The target is antibiotic biosynthesis monooxygenase from Gammaproteobacteria.

Target sequence: MIKVIIERFVAESLESTYLNYMQETMQELSKFPGYVKGYSLQDKHDSRHFIVISNWKAECHWDKWLHSNERRAVIDRIQPLLDGPEKHTILEIPNQ

Starting nanobody, numbered sequentially along the chain: EVQLVESGGGLVQAGGSLRLSCVASGIKISGHIMAWYRQPPGNERDWVATIFKDRTRYADSVKGRFTVSRDNAKNTLYLQMNSLEPEDTATYYCWDVANFIWGQGTLVTVSS

Computed backbone of the complex, before any changes:
């Protein structure tokens, strides 16, 4: 089980457009093999700062999604809205 | 009928320049989020540049060499490509993001 955090900064005035397109993005994400659950969140103190949190059964499923045609189809509408590259952080619960 | 039609592609030597045009018909593109994408032979389509109002953004690979602009009176989007490299060889597409409209593409070939 892994957690992936994506940070995005949306260009000024495009926040509502980004939110609308993310609904479709989250729908496609939710169908992909190995996806468990996730959330699309907005920073309360910076309206241009958005975070997607997703949980995956294993990193290989995340990697397949990242390079999939399904993701490309939805990301083509997101990428033009961003004010820089998105950042990915791949996390796991430390073994105790 | 709503269309985006790209033109201006061709064969150019490395270091050269080209200006691509994208003429819109059936809609006004003033104020729209417009983008250029490119698809290298046998590869995935990649984002190149975006224009929204008077703001422009570029992929790192083209920053400083390419300039996107818009002439609202001519309903036309432009991509000025300078200092071309063989890696810039691709079919270039214009994209009206909100309306989900792609152009047909124009081929750019950069020879070494």
């Amino acid at each position: 089980m892994i957690k992936v955090i994506i940070e995005r900064f949306v260009a000024e005035s495009l926040e509502s457009t980004y939110l609308n397109y993310m609904q479709e993005t989250m729908q496609e994400l939710s169908k992909f093999p190995g996806y468990v659950k996730g959330y699309s969140l907005q920073d309360k103190h910076d309206s241009r700062h958005f975070i997607v949190i997703s949980n995956w059964k294993a990193e290989c499923h995340w990697d397949k999604w990242l390079h999939s045609n399904e993701r490309r189809a939805v990301i083509d509408r997101i990428q033009p809205l961003l004010d820089g590259p998105e950042k990915h952080t791949i996390l796991e619960i430390p073994n105790q | 009928e709503v269309q985006l039609v790209e033109s201006g592609g061709g064969l150019v030597q490395a270091g050269g320049s080209l200006r691509l045009s994208c003429v819109a018909s059936g809609i006004k593109i003033s104020g729209h989020i417009m983008a250029w994408y490119r698809q290298p032979p046998g590869n995935e389509r990649d984002w190149v540049a975006t224009i929204f109002k008077d703001r422009t953004r570029y992929a790192d690979s083209v920053k400083g060499r390419f300039t996107v602009s818009r002439d609202n009176a001519k309903n036309t989007l432009y991509l000025q490509m300078n200092s071309l490299e063989p890696e810039d060889t691709a079919t270039y597409y214009c994209w009206d993001v909100a309306n989900f409209i792609w152009g047909q593409g124009t081929l750019v070939t950069v020879s070494s």

All structures and binding effects described here are computed predictions, not experimental measurements.

## Mutant 1: Thr50Ile

Against the target, the Thr50Ile mutant is predicted to perform worse than the best design so far, which is the starting nanobody. Thr50, in the binder's CDR2, rests against the target's Pro80. Isoleucine keeps the branched shape but is larger and has no hydroxyl. The mutant cannot be placed reliably on the target, so its contacts are unknown, but either extra bulk or lost polarity could be responsible. Thr50 stays.

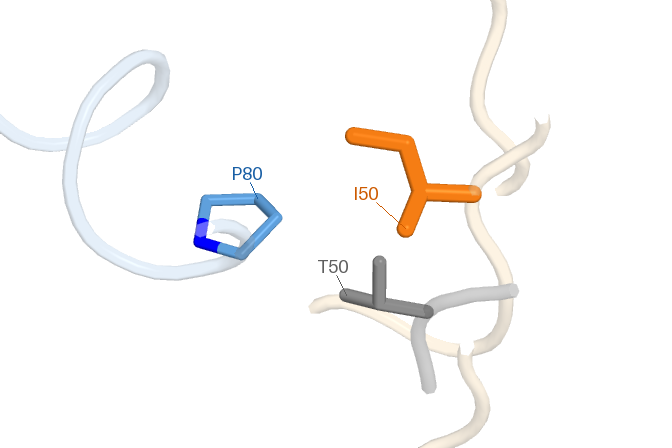
Thr50Ile beside the target's Pro80, with the old side chain in gray, the new one in orange and target residues in blue. In every panel, a dashed line is a polar contact in that particular model; the discussion ignores those that don't recur across predictions.

## Mutant 2: Ala98Pro

Compared with the best design so far, the Ala98Pro mutant is expected to bind more weakly. Ala98, in the binder's CDR3, makes a hydrogen bond through its backbone to the target's Arg77. With proline, no dependable binding arrangement emerges. Proline lacks a backbone NH and restricts how a loop can bend, so it may disturb the way CDR3 meets this helix. The replacement is dropped.

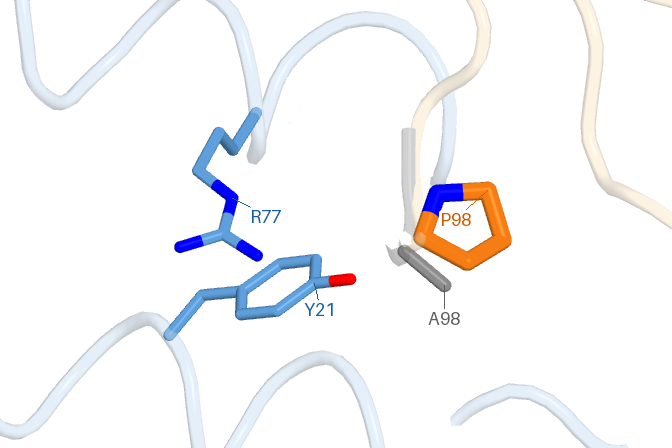
Ala98Pro with the target's Tyr21 and Arg77.

## Mutant 3: Phe52Tyr

In the Phe52Tyr mutant, predicted recognition of the target is about equal to that of the best design so far. The aromatic ring at this CDR2 position lies against the target's Leu14 both before and after. The added hydroxyl finds no hydrogen-bond partner on the target, and the binder's Ile33 loses its own contact with Leu14. With no clear gain, the starting design is retained.

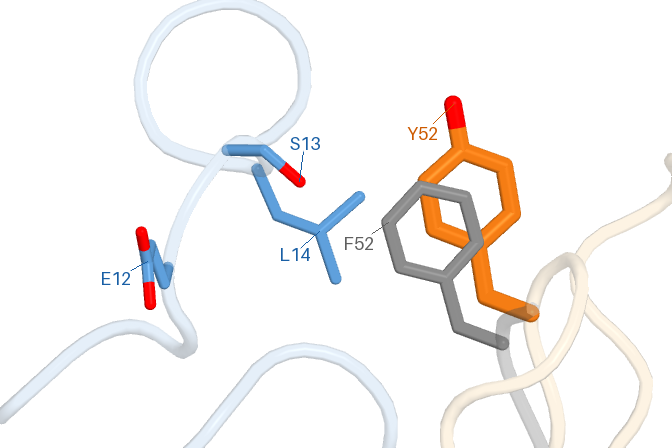
Phe52Tyr with the target's Glu12, Ser13 and Leu14.

## Mutant 4: Val97Glu

Following Val97Glu, computed affinity for the target falls sharply relative to the best design so far. Val97, in CDR3, nestles among the target's Tyr21, Arg77 and Pro80, while its backbone hydrogen-bonds to Arg77. The glutamate mutant yields no trustworthy model of the complex. A nearby arginine might seem to invite an acid, but this site probably needs a compact nonpolar group, since burying a carboxylate means stripping away its water. Val97 is kept.

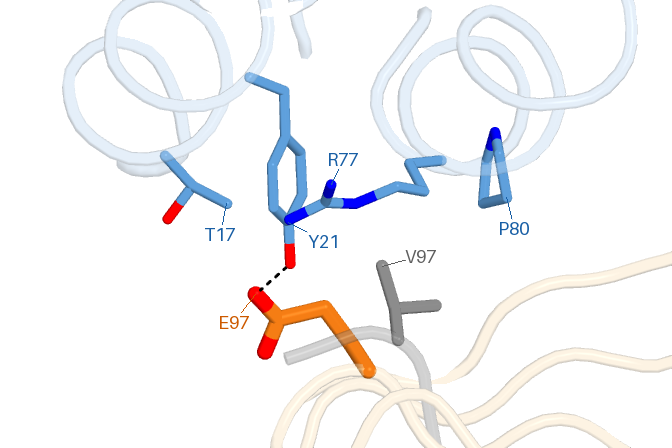
Val97Glu with the target's Thr17, Tyr21, Arg77 and Pro80.

## Mutant 5: Arg57Leu

Consider Arg57Leu, which is predicted to improve binding greatly over the best design so far. Arg57, in CDR2, hydrogen-bonds to the backbone of the target's Pro80 and Leu82 and lies along Leu82 and Asp83. Leucine gives up those hydrogen bonds and touches the target's Ala11.

A list of contacts alone would not suggest such a gain. One possibility is that a shorter, nonpolar side chain fits this loop surface without the cost of immobilizing and dehydrating an arginine. In the new design, the binder's Thr50 also hydrogen-bonds to the Pro80 backbone, which may make up for part of the loss. Arg57Leu is carried forward.

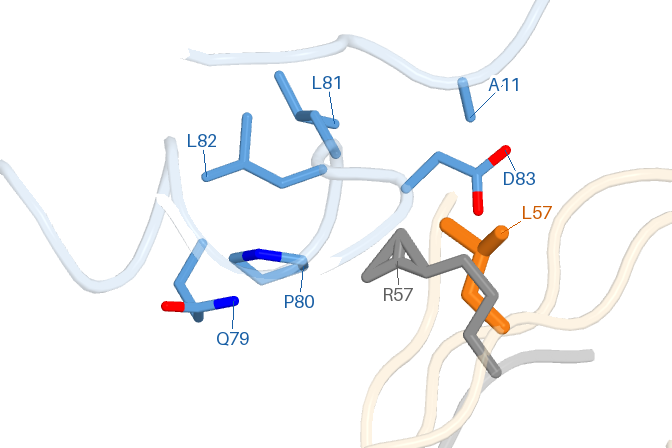
Arg57Leu with the target's Ala11 and the stretch from Gln79 to Asp83.

## Mutant 6: Thr50Asp

The complex of the target with the Thr50Asp mutant is likely much looser than that with the best design so far, which now carries Leu57. The binder's Thr50 both touches the target's Pro80 and hydrogen-bonds to its backbone. With aspartate, the binder's position becomes uncertain. Proline's backbone offers only a carbonyl acceptor, and a charged aspartate has no hydrogen to donate, so the two are probably a poor match. Thr50 remains.

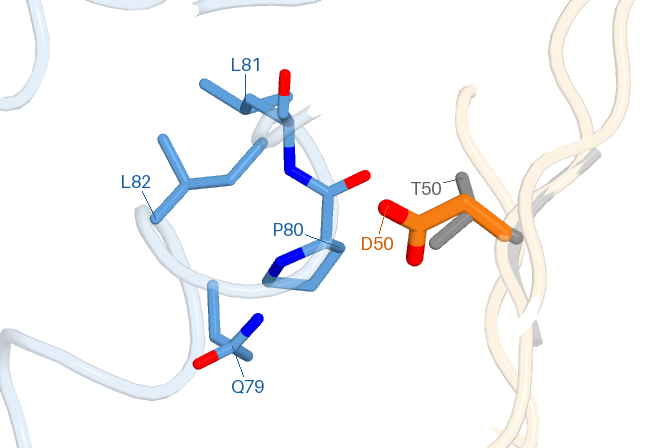
Thr50Asp, with the mutant laid onto the earlier design's pose, beside the target's Gln79, Pro80, Leu81 and Leu82.

## Mutant 7: Thr50Val

Against the target, the Thr50Val mutant is predicted to perform far worse than the best design so far. Valine has nearly the same shape as threonine, with a methyl in place of the hydroxyl, yet no credible bound pose is found. Because size hardly changes, the likeliest cause is loss of the hydrogen bond to the target's Pro80 backbone. The replacement is discarded.

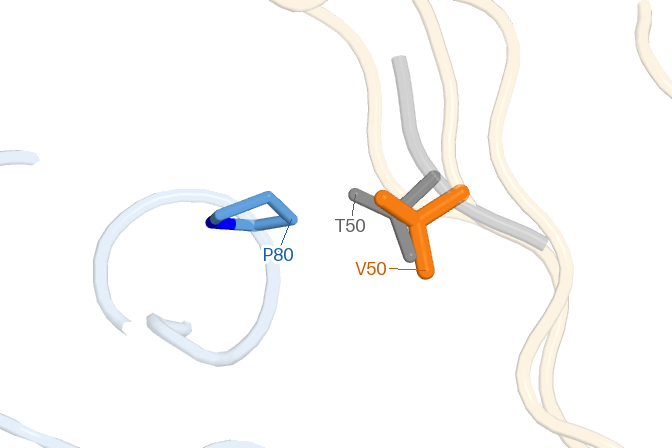
Thr50Val beside the target's Pro80.

## Mutant 8: Ile33Tyr

Set beside the best design so far, the Ile33Tyr mutant is expected to bind much more weakly. Ile33, in the binder's CDR1, fits against the target's Leu14 and Leu81, a natural pairing of aliphatic side chains. The tyrosine mutant has no well-defined placement on the target. Its long, rigid ring and polar tip may be too much for this nonpolar patch to accommodate. Ile33 stays.

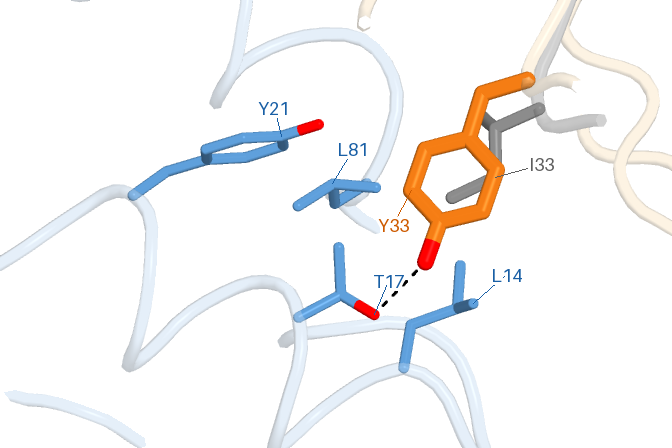
Ile33Tyr with the target's Leu14, Thr17, Tyr21 and Leu81.

## Mutant 9: Phe52Tyr

In the Phe52Tyr mutant, this time made alongside Leu57, predicted recognition of the target is improved over the best design so far. Phenylalanine touches only the target's Leu14. Tyrosine keeps that contact, reaches Ala11 and hydrogen-bonds to the backbone of Glu12. Elsewhere, a close approach of like charges between the binder's Arg45 and the target's Arg72 disappears.

The same replacement makes little predicted difference when Arg57 is present, so leucine there may let CDR2 settle where the hydroxyl can find a partner. A neutral replacement can be worth revisiting once a neighbor changes. The design with Arg57Leu+Phe52Tyr is carried forward.

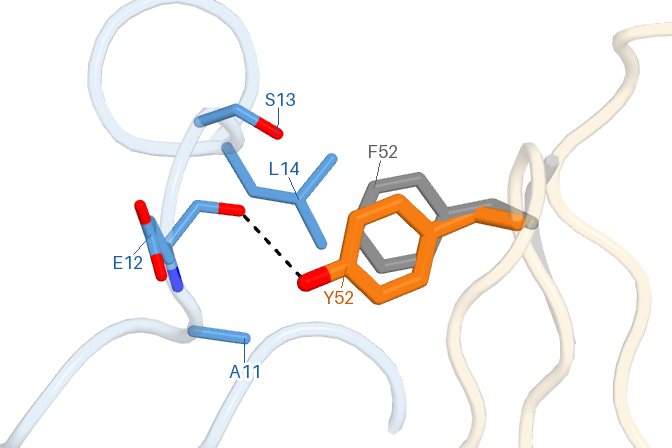
Phe52Tyr with the target's Ala11, Glu12, Ser13 and Leu14.

## Mutant 10: Ala98Lys

Following Ala98Lys, computed affinity decreases relative to the best design so far. In that design, the binder's Ala98 only grazes the target's Tyr21 and Arg77. Lys98 makes a backbone hydrogen bond to Arg77, so the contacts do not explain the decline. A long, positive side chain may be unwelcome near that arginine. With proline also faring poorly, the position seems to suit a small residue that leaves the backbone free, and alanine is kept.

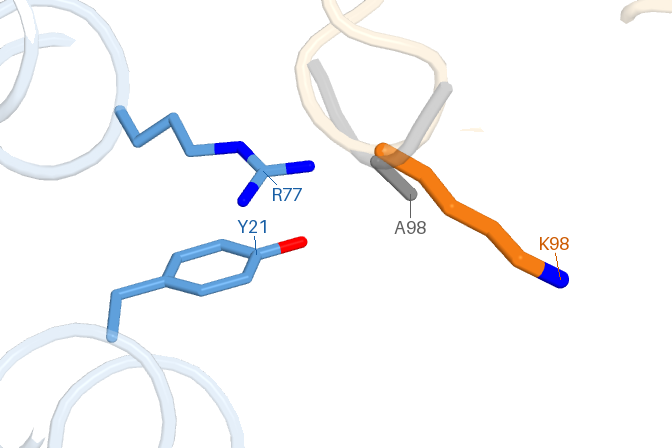
Ala98Lys with the target's Tyr21 and Arg77.

## Mutant 11: Thr50Ala

Consider Thr50Ala, which is predicted to worsen binding greatly compared with the best design so far. Alanine removes the hydroxyl and shrinks the side chain that meets the target's Pro80, and the modelled complex is unreliable. Isoleucine, aspartate, valine and alanine differ widely in size and polarity, but none supplies threonine's hydroxyl. That shared absence suggests a need for a small hydrogen-bond donor here. Thr50 is retained.

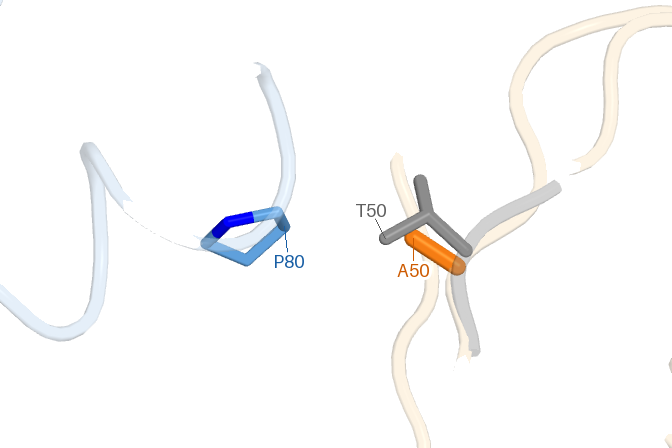
Thr50Ala beside the target's Pro80.

## Mutant 12: Leu57Asp

The complex formed with the Leu57Asp mutant is likely far looser than that with the best design so far, in which the binder's Leu57 rests against the target's Ala11 and Asp83. The aspartate mutant cannot be positioned with any certainty. It probably loses the nonpolar contact with Ala11 while bringing a negative charge close to Asp83. Leu57 stays.

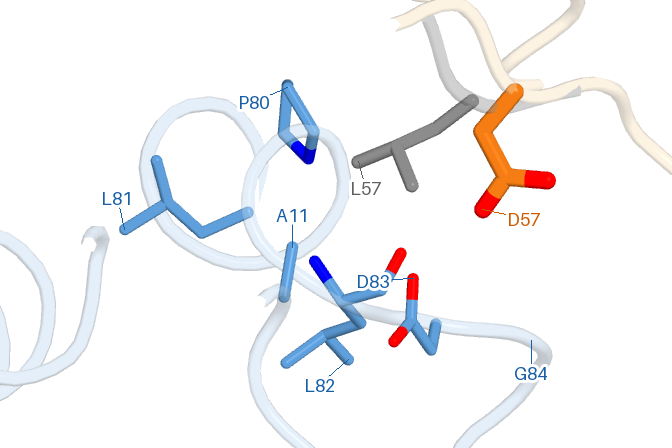
Leu57Asp with the target's Ala11 and the stretch from Pro80 to Gly84.

## Mutant 13: Tyr52Arg

Against the target, the Tyr52Arg mutant is predicted to perform much worse than the best design so far. The binder's Tyr52 covers the target's Ala11 and Leu14 and hydrogen-bonds to the Glu12 backbone. Arginine might in principle pair with the acidic Glu12 or Asp83, but no convincing complex results. Both phenylalanine and tyrosine are accommodated here, which suggests that an aromatic ring against Leu14 matters more than a complementary charge. Tyr52 is kept.

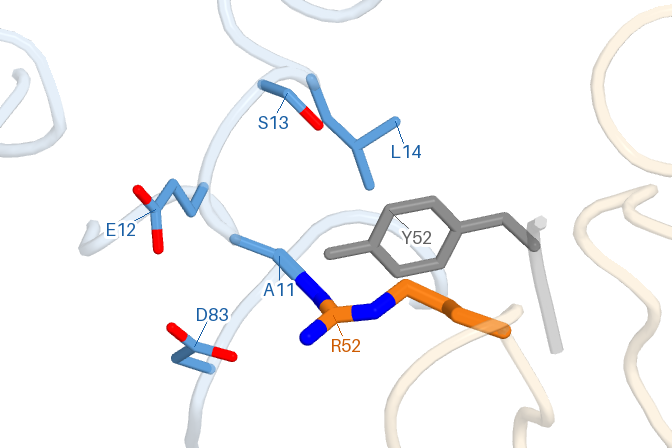
Tyr52Arg with the target's Ala11, Glu12, Ser13, Leu14 and Asp83.

## Mutant 14: Phe100Trp

Relative to the best design so far, the Phe100Trp mutant is expected to bind more weakly. Phe100, in CDR3, leans on the target's Arg77, and tryptophan keeps this contact while extending to Ala73. However, the binder's Tyr52 loses both its contact with the target's Ala11 and its hydrogen bond to Glu12. The larger ring may shift the binder enough that a local gain costs more elsewhere. The replacement is not adopted.

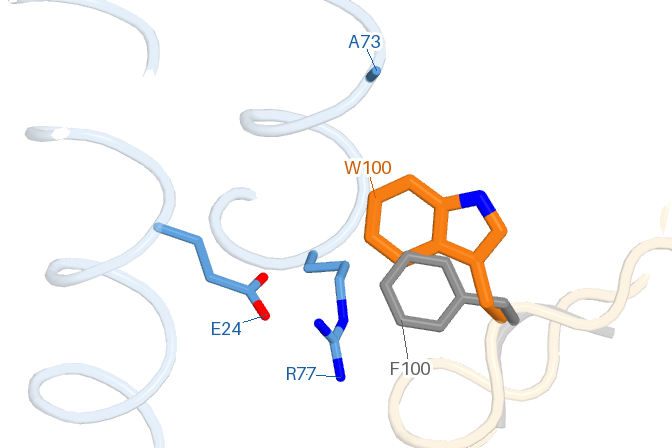
Phe100Trp with the target's Glu24, Ala73 and Arg77.

## Mutant 15: Leu57Met

In the Leu57Met mutant, predicted recognition of the target is poorer than in the best design so far. Methionine still touches the target's Ala11 but loses leucine's contact with Asp83. The binder's Tyr52 again lets go of Ala11 and the Glu12 backbone. Being nonpolar is apparently not enough at position 57, where leucine's compact, branched shape may also help to position Tyr52. Leu57 remains.

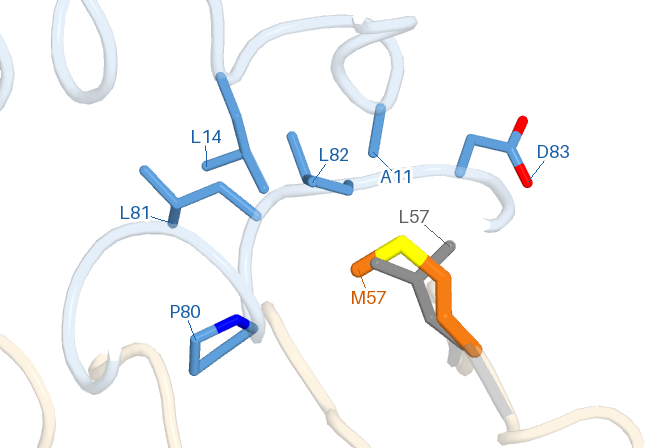
Leu57Met with the target's Ala11, Leu14 and the stretch from Pro80 to Asp83.

## Mutant 16: Phe100Arg

Following Phe100Arg, computed affinity increases relative to the best design so far. Like phenylalanine, the binder's new arginine lies against the target's Arg77, but it also forms a salt bridge with the target's Glu24. This ion pair appears to outweigh the repulsion between the neighboring arginines, and it is an interaction that neither phenylalanine nor tryptophan can offer. Phe100Arg is carried forward.

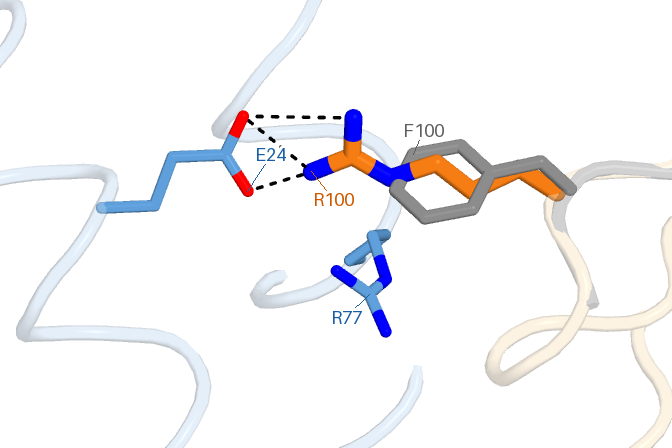
Phe100Arg with the target's Glu24 and Arg77.

## What the target wants from a binder

The best design overall carries Phe52Tyr+Arg57Leu+Phe100Arg. It has a confidently modelled interface and is predicted to bind far better than the starting nanobody.

Final sequence: EVQLVESGGGLVQAGGSLRLSCVASGIKISGHIMAWYRQPPGNERDWVATIYKDRTLYADSVKGRFTVSRDNAKNTLYLQMNSLEPEDTATYYCWDVANRIWGQGTLVTVSS

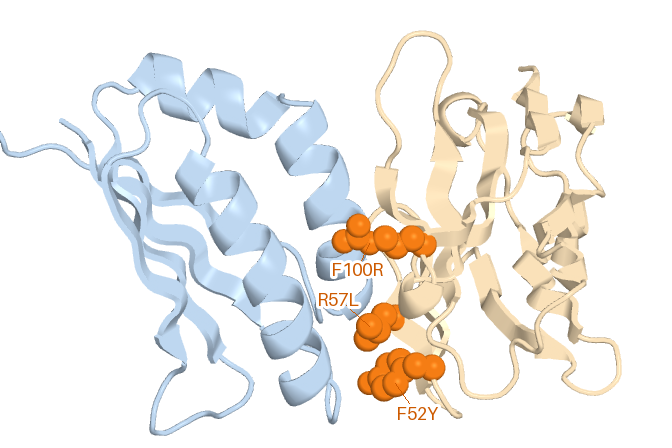
The whole final complex, with the target in pale blue, the binder in pale orange and the side chains that differ from the start as orange spheres.

The predictions favor a close fit around the target's Pro80, Leu81 and Arg77. On the binder, that means threonine at position 50 to hydrogen-bond to the Pro80 backbone, compact aliphatic side chains at 33 and 97, and a small alanine at 98. Untested binder residues complete this surface: Ala35, Tyr37 and Trp47 meet Pro80, while Tyr37 and Trp95 hydrogen-bond to the backbone of the target's Asp76.

At the target's loops, the predictions favor the binder's Leu57 against Ala11 and Asp83, together with Tyr52 against Leu14 and the Glu12 backbone. Charge is favored where it reaches a partner, as the binder's Arg100 does with the target's Glu24. The binder's Glu44, Arg45 and Arg55, also untested, form salt bridges with the target's Arg72, Asp76 and Glu12, respectively.

The predictions argue against charged side chains at binder positions 50, 52, 57 and 97, larger rings at 33 and 100, and proline or lysine at 98. They also disfavor giving up the Thr50 hydroxyl or dislodging Tyr52, even in exchange for a new contact elsewhere.